Side-chain swaps in an antibody Fv modelled against a Micromonospora DNA-binding domain

A histidine beside a tryptophan on one helix marked this site, which extended over neighbouring helices and loops. The target was the methylated-DNA-[protein]-cysteine S-methyltransferase DNA binding domain-containing protein from Micromonospora, possibly a single domain of it. All structures and binding effects, however plausible, were computed rather than measured.

Target: MTNGMRAQWALQARAALIVAAMRRSILTYGELGAAIGISGVGLRNQLRHVLVDVSNECIAHKEPSLAALVVNASTGQPGAGWQDGKVPWHGEVQRVFRYWAGPRGAKKGTADDDSSG

Starting Fv: VH: EVQLQESGPSLVKPSQTLSLTCSVTGDSITDNGWSWIRKFPGNKLEYMGYIADDGKTHYHPSLKSRISITRDTSKNQYYLQLNSVTTEDTATYYCARVMGDYWGQGTSVTVSS VL: DIVLTQSPATLSVTPGDSVSLSCRASQSIYFALHWYQQKSHESPRLLIKYVNQLMSGIPSRFSGSGSGTDFTLSINSVETEDFGMYFCQQAYSKSKTFGGGTKLEIK

The two are predicted to dock like this:
């Protein structure tokens, strides 16, 4: 993967993940690859690098990390950095959904206080 | 095109070890995670545990002292061992990919004297 | 240990009816909830992952909703092929669990 390819894929991945966030959707690495038109052996490792760039772009924009929407099909869980407990994955996903799709629909009781992620 | 198939004994005596094999075709055992799930009489499902793509295992707490899930990457197979079985372990045993999108057909195991 | 309580235990309907199946978690599982169908003598089939994402090949009459502790599987205009068992499963913890199931049967 060249630096030019990585930069282009990061741009495409950001766009695909914003759409997924607006739909409150979780993607596997394979699904993200299909969305940006890439496949093949080593796809997951290539996309891990791309998602670092996506996360850095989110930090620069003061946004929650769109990379949180991508899960490893082998576990149904996010990648190692999320699973090691450095950032609570499920909370970050909820912040991404809130940021791009708005608050969840109306619920009984206090919908916005006890669901912090 | 991904296929899973369980194999092993259909009858096991109490106190023995239940050993099952899942043969996987159409996918590499190291590219995904693999589960064992069982269905008891009465249509109740129990998620027994799984082995992740990195080889780490995760087990249901009630089985932790007697369950083992292992794999053999050269044979593209993974295995269940359940020690010290009782009649309450009588069930249909399924192997499945962790995401739940592919399942074996199931194998019926009876624990009886 | 996360307990999933499905209700009703049995739901008797006529083909063409629209129905909703409930799954309630003992603690918040956010969005980590999957739905499975199992017909007699078959393996379970994943219908919906992560609350609302319909799997490829599953008819659009199936849909899912909810978050936190309360989740719903909806079937718009039940067809005869839909009768069977329905299970929810949480993937919030590594110690994954299933609900007790709802049997959808012909009235």
């Amino acid at each position: 993967m060249t630096n030019g390819m990585r930069a282009q894929w990061a741009l495409q991945a950001r766009a695909a993940l914003i759409v997924a966030a607006m739909r409150r959707s979780i993607l596997t690495y394979g699904e993200l690859g299909a969305a940006i038109g890439i496949s093949g052996v080593g796809l997951r490792n290539q996309l891990r690098h791309v998602l670092v760039d996506v996360s850095n772009e989110c930090i620069a924009h003061k946004e929650p990390s769109l990379a949180a929407l991508v899960v490893n099909a082998s576990t149904g869980q996010p990648g190692a950095g999320w699973q090691d407990g450095k950032v609570p994955w499920h909370g970050e996903v909820q912040r991404v959904f809130r940021y791009w799709a708005g608050p969840r629909g109306a619920k009984k009781g206090t919908a916005d206080d006890d669901s912090s992620g | 095109e991904v296929q899973l198939q369980e194999s092993g004994p259909s009858l096991v005596k109490p106190s023995q070890t239940l050993s099952l094999t899942c043969s996987v075709t159409g996918d590499s055992i190291t590219d995904n995670g693999w589960s064992w799930i069982r269905k008891f009489p009465g249509n109740k499902l129990e998620y027994m545990g799984y082995i992740a793509d990195d080889g780490k295992t995760h087990y249901h707490p009630s089985l932790k002292s007697r369950i083992s899930i292992t794999r053999d990457t050269s044979k593209n197979q993974y295995y269940l061992q359940l020690n010290s079985v009782t009649t309450e372990d009588t069930a249909t045993y399924y192997c499945a990919r962790v995401m739940g999108d592919y399942w074996g057909q199931g194998t019926s195991v009876t624990v009886s004297s | 240990d996360i307990v999933l309580t499905q209700s009703p235990a049995t739901l008797s309907v006529t083909p063409g009816d629209s129905v909703s199946l409930s799954c309630r978690a003992s603690q918040s599982i956010y969005f980590a909830l999957h739905w499975y169908q199992q017909k007699s003598h078959e393996s379970p089939r994943l219908l919906i992952k992560y609350v609302n994402q319909l799997m490829s090949g599953i008819p659009s009459r199936f849909s899912g909703s909810g978050s936190g502790t309360d989740f719903t599987l909806s079937i718009n205009s039940v067809e005869t092929e839909d009768f069977g068992m329905y299970f929810c499963q949480q993937a919030y913890s590594k110690s994954k669990t299933f609900g007790g199931g709802t049997k959808l049967e012909i009235k």

Numbering runs sequentially along each chain. Binder residues are marked heavy-chain or light-chain, and the contacts listed for them are target residues.

Trial 1 made light-chain K96R in CDR-L3, where lysine grazed T75. The variant was predicted to associate with the target far more readily than the starting design and became the running best. Arginine hydrogen-bonded to the T75 backbone, perhaps because its long, multi-donor side chain reached the carbonyl more easily.

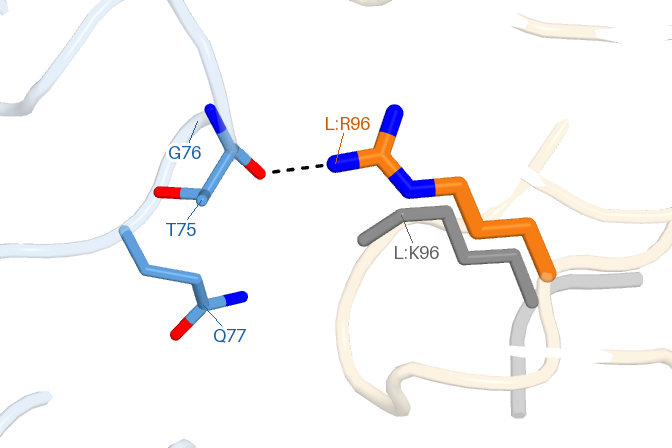
Light-chain K96R near target T75, G76 and Q77, with the old side chain gray, the new one orange and target residues blue. Dashes in these pictures mark polar contacts in a single prediction; only those that persist from model to model count as bonds in the text.

Trial 2 made light-chain Q53I + Y92S. The CDR-L2 glutamine lay against S25 and I26 and hydrogen-bonded to the I26 backbone; the CDR-L3 tyrosine rested on H90. Predicted affinity fell sharply relative to the running best. The pose shifted, isoleucine met F97 and serine had no stable partner. Losing the hydrogen bond, the ring or both could have been responsible.

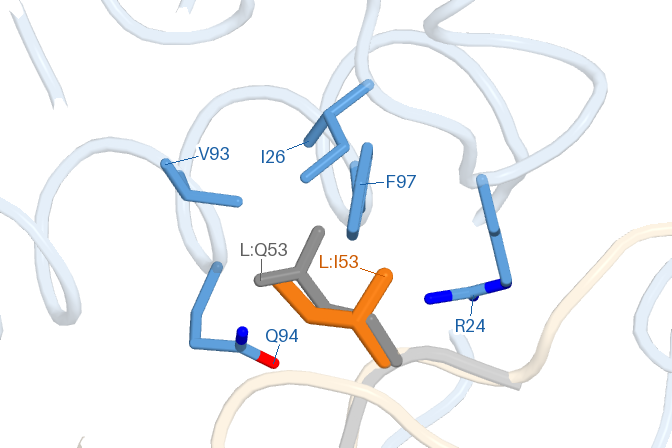
Light-chain Q53I with target R24, I26, V93, Q94 and F97, the old binder superposed on the new pose.

Trial 3 made light-chain Q53Y + K94H, replacing the same glutamine and a CDR-L3 lysine paired with D84. Binding was predicted to be severely compromised. Tyrosine lay against L27 and E31 without the I26 hydrogen bond, and histidine lost the salt bridge. New bonds from light-chain N52 to the R23 and R24 backbone apparently did not compensate.

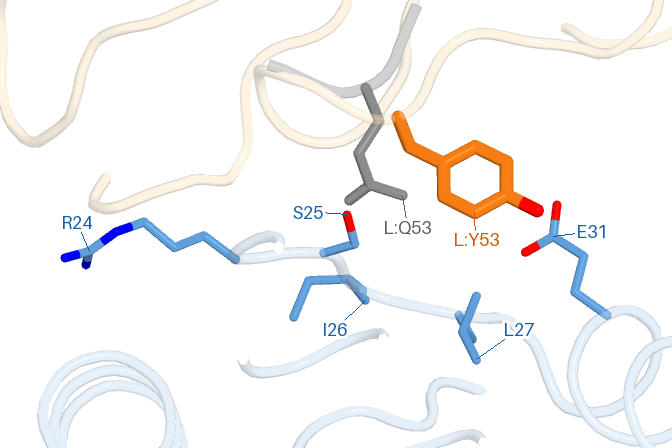
Light-chain Q53Y with target R24, S25, I26, L27 and E31.

Trial 4 made heavy-chain V98M + light-chain F31I. The CDR-H3 valine touched S74 and T75; the CDR-L1 phenylalanine nestled among I26, W89, H90 and V93. The modelled binder held on much more loosely than the running best. Methionine added A73, but isoleucine lost W89 and H90, suggesting a poorer fit there. Light-chain R96 also lost its T75 bond.

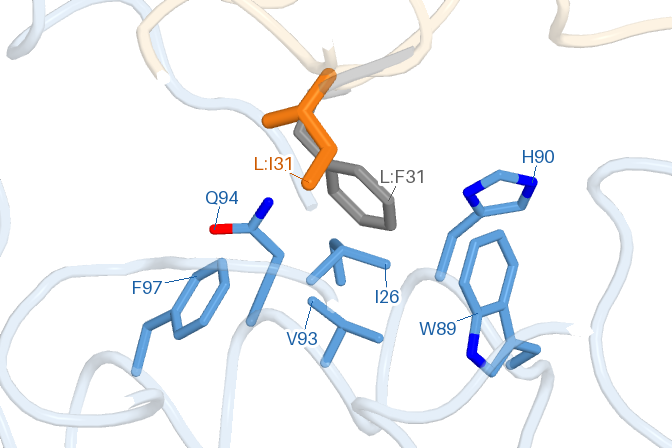
Light-chain F31I with target I26, W89, H90, V93, Q94 and F97.

Trial 5 made heavy-chain D53Y + light-chain F31Y, altering that phenylalanine and a CDR-H2 aspartate that paired with R44 and hydrogen-bonded to N72 and S74. According to the prediction, the variant bound far worse. No reliable pose emerged. Removing the charge or putting a hydroxyl among nonpolar neighbours could each have contributed.

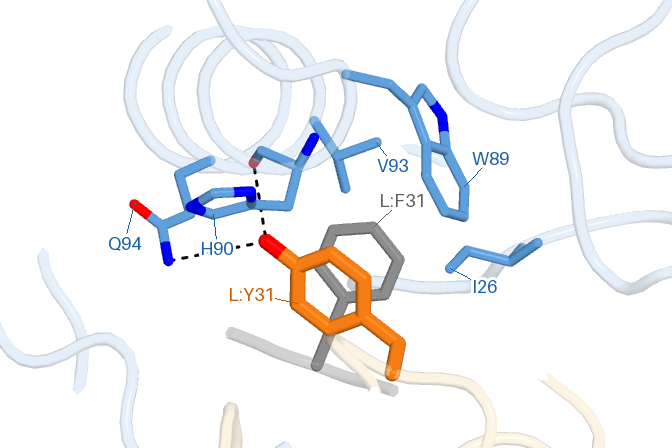
Light-chain F31Y with target I26, W89, H90, V93 and Q94.

Trial 6 made light-chain A91T in CDR-L3, where the alanine backbone hydrogen-bonded to Q77. The variant was predicted to associate about as readily as the running best and was not kept. Threonine only brushed Q77, and heavy-chain D53 lost two hydrogen bonds, so these bonds seemed dispensable here.

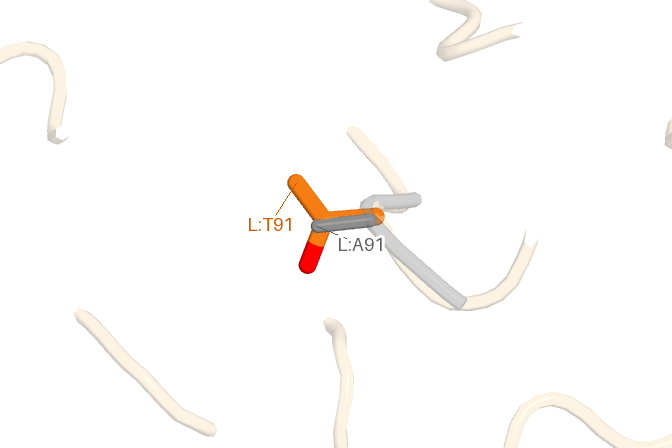
Light-chain A91T, with no target residue near enough to draw.

Trial 7 made light-chain Y92R, replacing the ring on H90. Computed affinity dropped steeply. Arginine left H90 and only skimmed Q77, suggesting that a flat aromatic face suited the histidine better than a flexible, charged side chain.

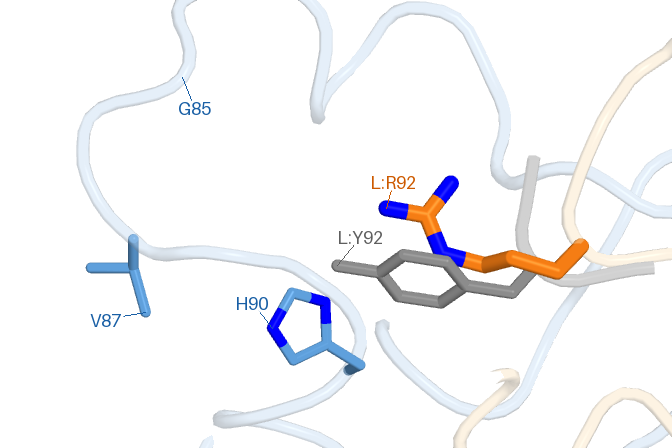
Light-chain Y92R with target G85, V87 and H90.

Trial 8 made heavy-chain N32W + light-chain Y92S. The CDR-H1 asparagine grazed A73 and S74, while the tyrosine covered H90. Modelling indicated greatly impaired binding. Tryptophan settled against A73, but serine scarcely reached H90 or Q77, and light-chain Y30 lost Q94. This fitted a need for the tyrosine ring, although the tryptophan's share was unresolved.

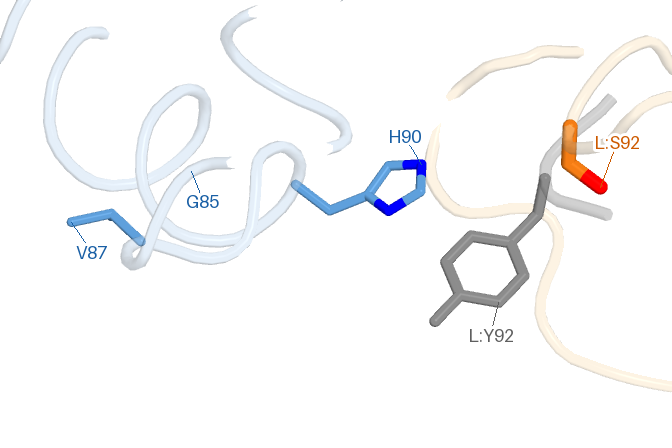
Light-chain Y92S with target G85, V87 and H90.

Trial 9 made heavy-chain D53T + light-chain N52W, replacing the R44 partner and a CDR-L2 asparagine at the fringe of R23 and R24. The predicted grip was far looser than that of the running best. The complex could not be placed with confidence. Threonine could not form the salt bridge, but the bulky tryptophan may also have interfered.

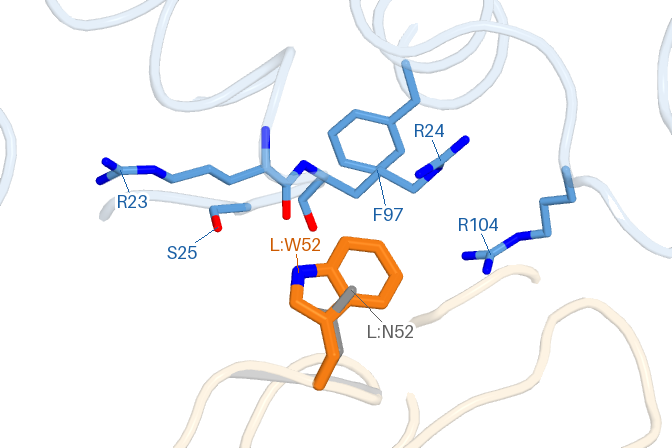
Light-chain N52W with target R23, R24, S25, F97 and R104, the variant superposed on the earlier design's pose.

Trial 10 made heavy-chain G33V, at a CDR-H1 glycine in marginal contact with S74. The variant was computed to bind much worse and had no dependable pose. A branched side chain may have crowded the target loop or distorted the binder's own.

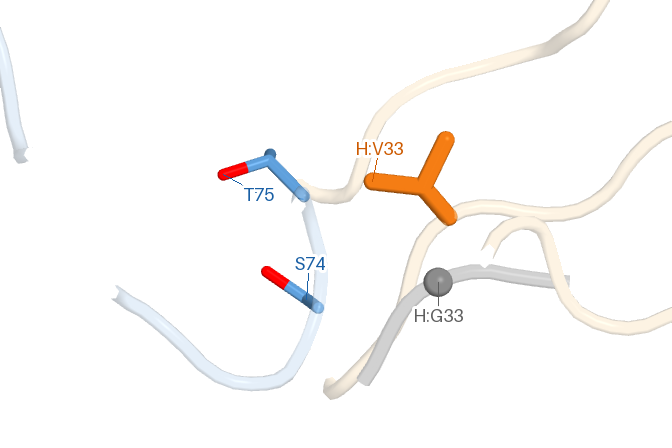
Heavy-chain G33V with target S74 and T75.

Trial 11 made light-chain N52W + Q53G, replacing the asparagine near R23 and R24 and the glutamine on S25 and I26. The variant was predicted to associate less readily than the running best. In a shifted pose, tryptophan lay against R24 and F97, glycine hardly met S25, and light-chain K49 took over hydrogen bonding to the I26 backbone. These new contacts may have partly offset the missing glutamine.

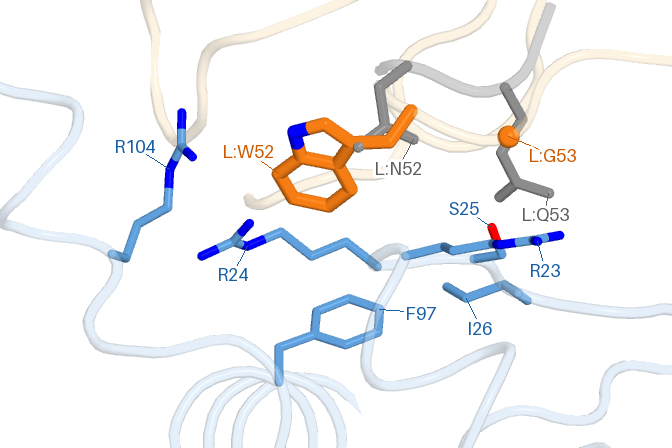
Light-chain N52W + Q53G with target R23, R24, S25, I26, F97 and R104.

Trial 12 made heavy-chain N32Q + light-chain Y30K. The asparagine bordered A73 and S74; the CDR-L1 tyrosine leaned on H90 and Q94. Predicted affinity decreased greatly. Lysine retained only H90 and glutamine grazed S74, while heavy-chain D53 lost contacts with S74 and heavy-chain V98 with T75. Either swap could have unsettled the interface.

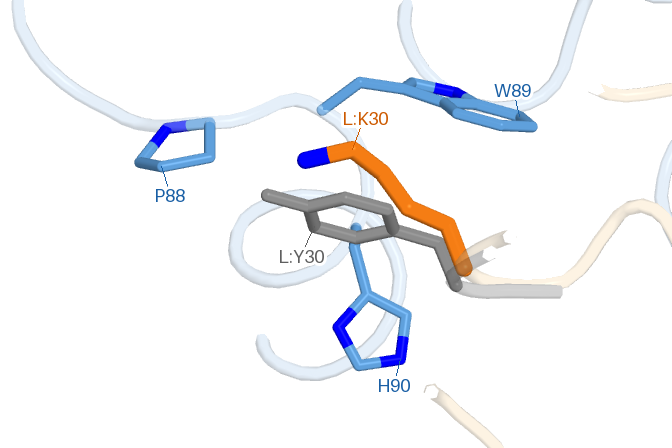
Light-chain Y30K with target P88, W89 and H90, the old binder superposed on the new pose.

Trial 13 made heavy-chain H58V + light-chain V51T, in CDR-H2 and CDR-L2, where neither residue had a lasting target contact. Binding was predicted to improve, and both swaps entered the running best. Neither new residue engaged the target, but light-chain N52 gained a hydrogen bond to the R24 backbone while heavy-chain D53 lost its bond to N72. An indirect effect on loop shape was possible, though neither swap could be credited alone.

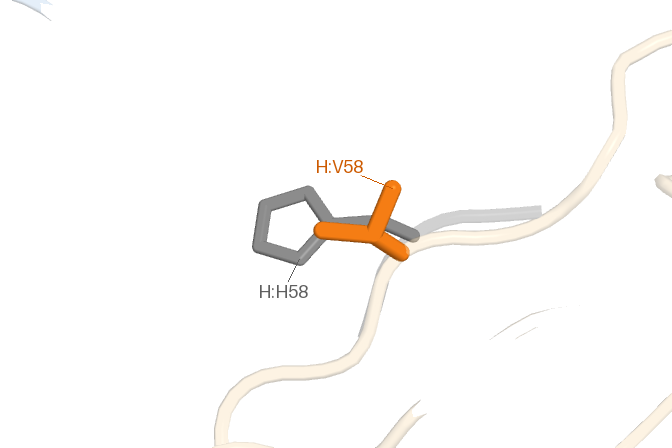
Heavy-chain H58V, with no target residue near enough to draw.

Trial 14 made heavy-chain N32T + light-chain Q53D, at the asparagine beside A73 and S74 and the glutamine bonded to I26. The binder was expected to hold on far more loosely than the new running best. No credible pose was found. Aspartate, shorter and lacking a side-chain donor, may have failed to replace glutamine, though threonine could also have mattered.

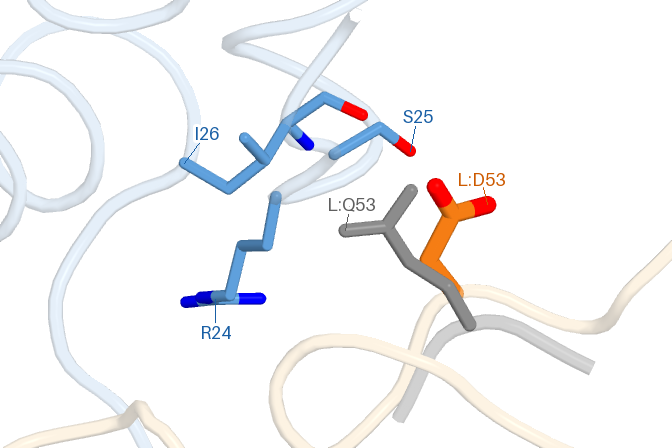
Light-chain Q53D with target R24, S25 and I26.

Trial 15 made light-chain F31M, at the ring among I26, W89, H90 and V93. The prediction was for far worse binding. Methionine left that cluster and merely brushed Q94 and R104, and light-chain N52 lost its R24 bond. Hydrophobicity without the ring's shape appeared insufficient.

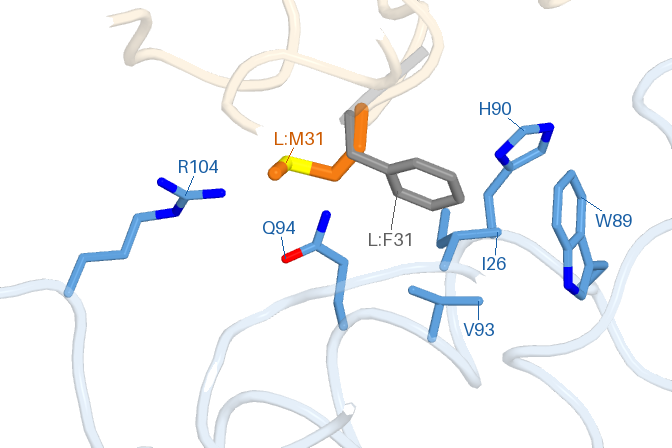
Light-chain F31M with target I26, W89, H90, V93, Q94 and R104.

Trial 16 made light-chain S95A, at a CDR-L3 serine with no persistent target contact. The modelled variant associated about as readily as the running best and was not kept. Alanine likewise had no partner, so the hydroxyl probably mattered little.

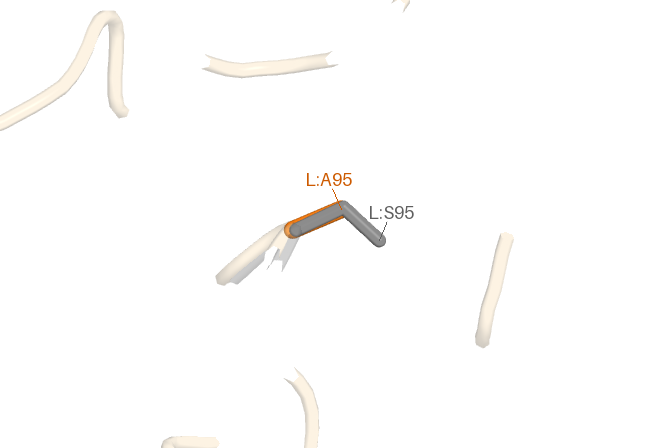
Light-chain S95A, with no target residue near enough to draw.

Trial 17 made light-chain F31M + R96K, replacing the clustered phenylalanine and the arginine bonded to T75. Computed affinity decreased sharply. Methionine only grazed F97, and its earlier solo effect could account for the decline. Lysine retained the T75 backbone bond, so that bond alone did not fully explain arginine's earlier advantage.

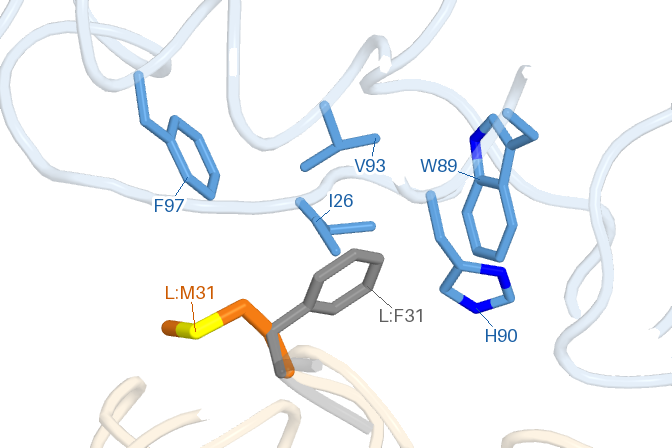
Light-chain F31M with target I26, W89, H90, V93 and F97.

The overall best came from trial 13 and carried heavy-chain H58V with light-chain V51T + K96R. It had a confidently modelled interface and was predicted to bind far better than the start.

Final Fv: VH: EVQLQESGPSLVKPSQTLSLTCSVTGDSITDNGWSWIRKFPGNKLEYMGYIADDGKTVYHPSLKSRISITRDTSKNQYYLQLNSVTTEDTATYYCARVMGDYWGQGTSVTVSS VL: DIVLTQSPATLSVTPGDSVSLSCRASQSIYFALHWYQQKSHESPRLLIKYTNQLMSGIPSRFSGSGSGTDFTLSINSVETEDFGMYFCQQAYSKSRTFGGGTKLEIK

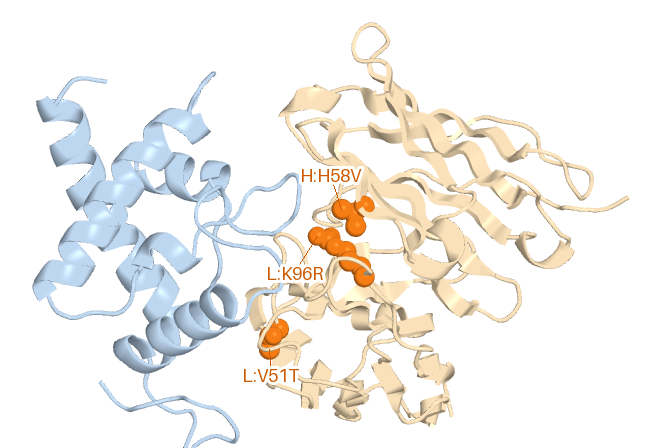
The final complex, with the target pale blue, the binder pale orange and side chains differing from the start as orange spheres.

The predictions favored aromatic rings around target H90: light-chain F31 among I26, W89, H90 and V93, and light-chain Y92 on the histidine itself. Along the target loop containing S74 and T75, they favored light-chain R96 bonding to the backbone and glycine at heavy-chain position 33. Light-chain Y30 against the helix, light-chain Q53 bonding to the I26 backbone and acidic heavy-chain D53 opposite R44 also appeared worth retaining, although each was changed only alongside another swap. Light-chain K49 paired with E31 and light-chain Y50 on I26 and G76 added contacts that went untested.

Heavy-chain V58 and light-chain T51 were favored as a pair, while the small swaps at light-chain positions 91 and 95 made little difference. The predictions argued against trading the rings for flexible or small side chains, adding bulk at the glycine, or giving up the polar anchors for extra packing elsewhere.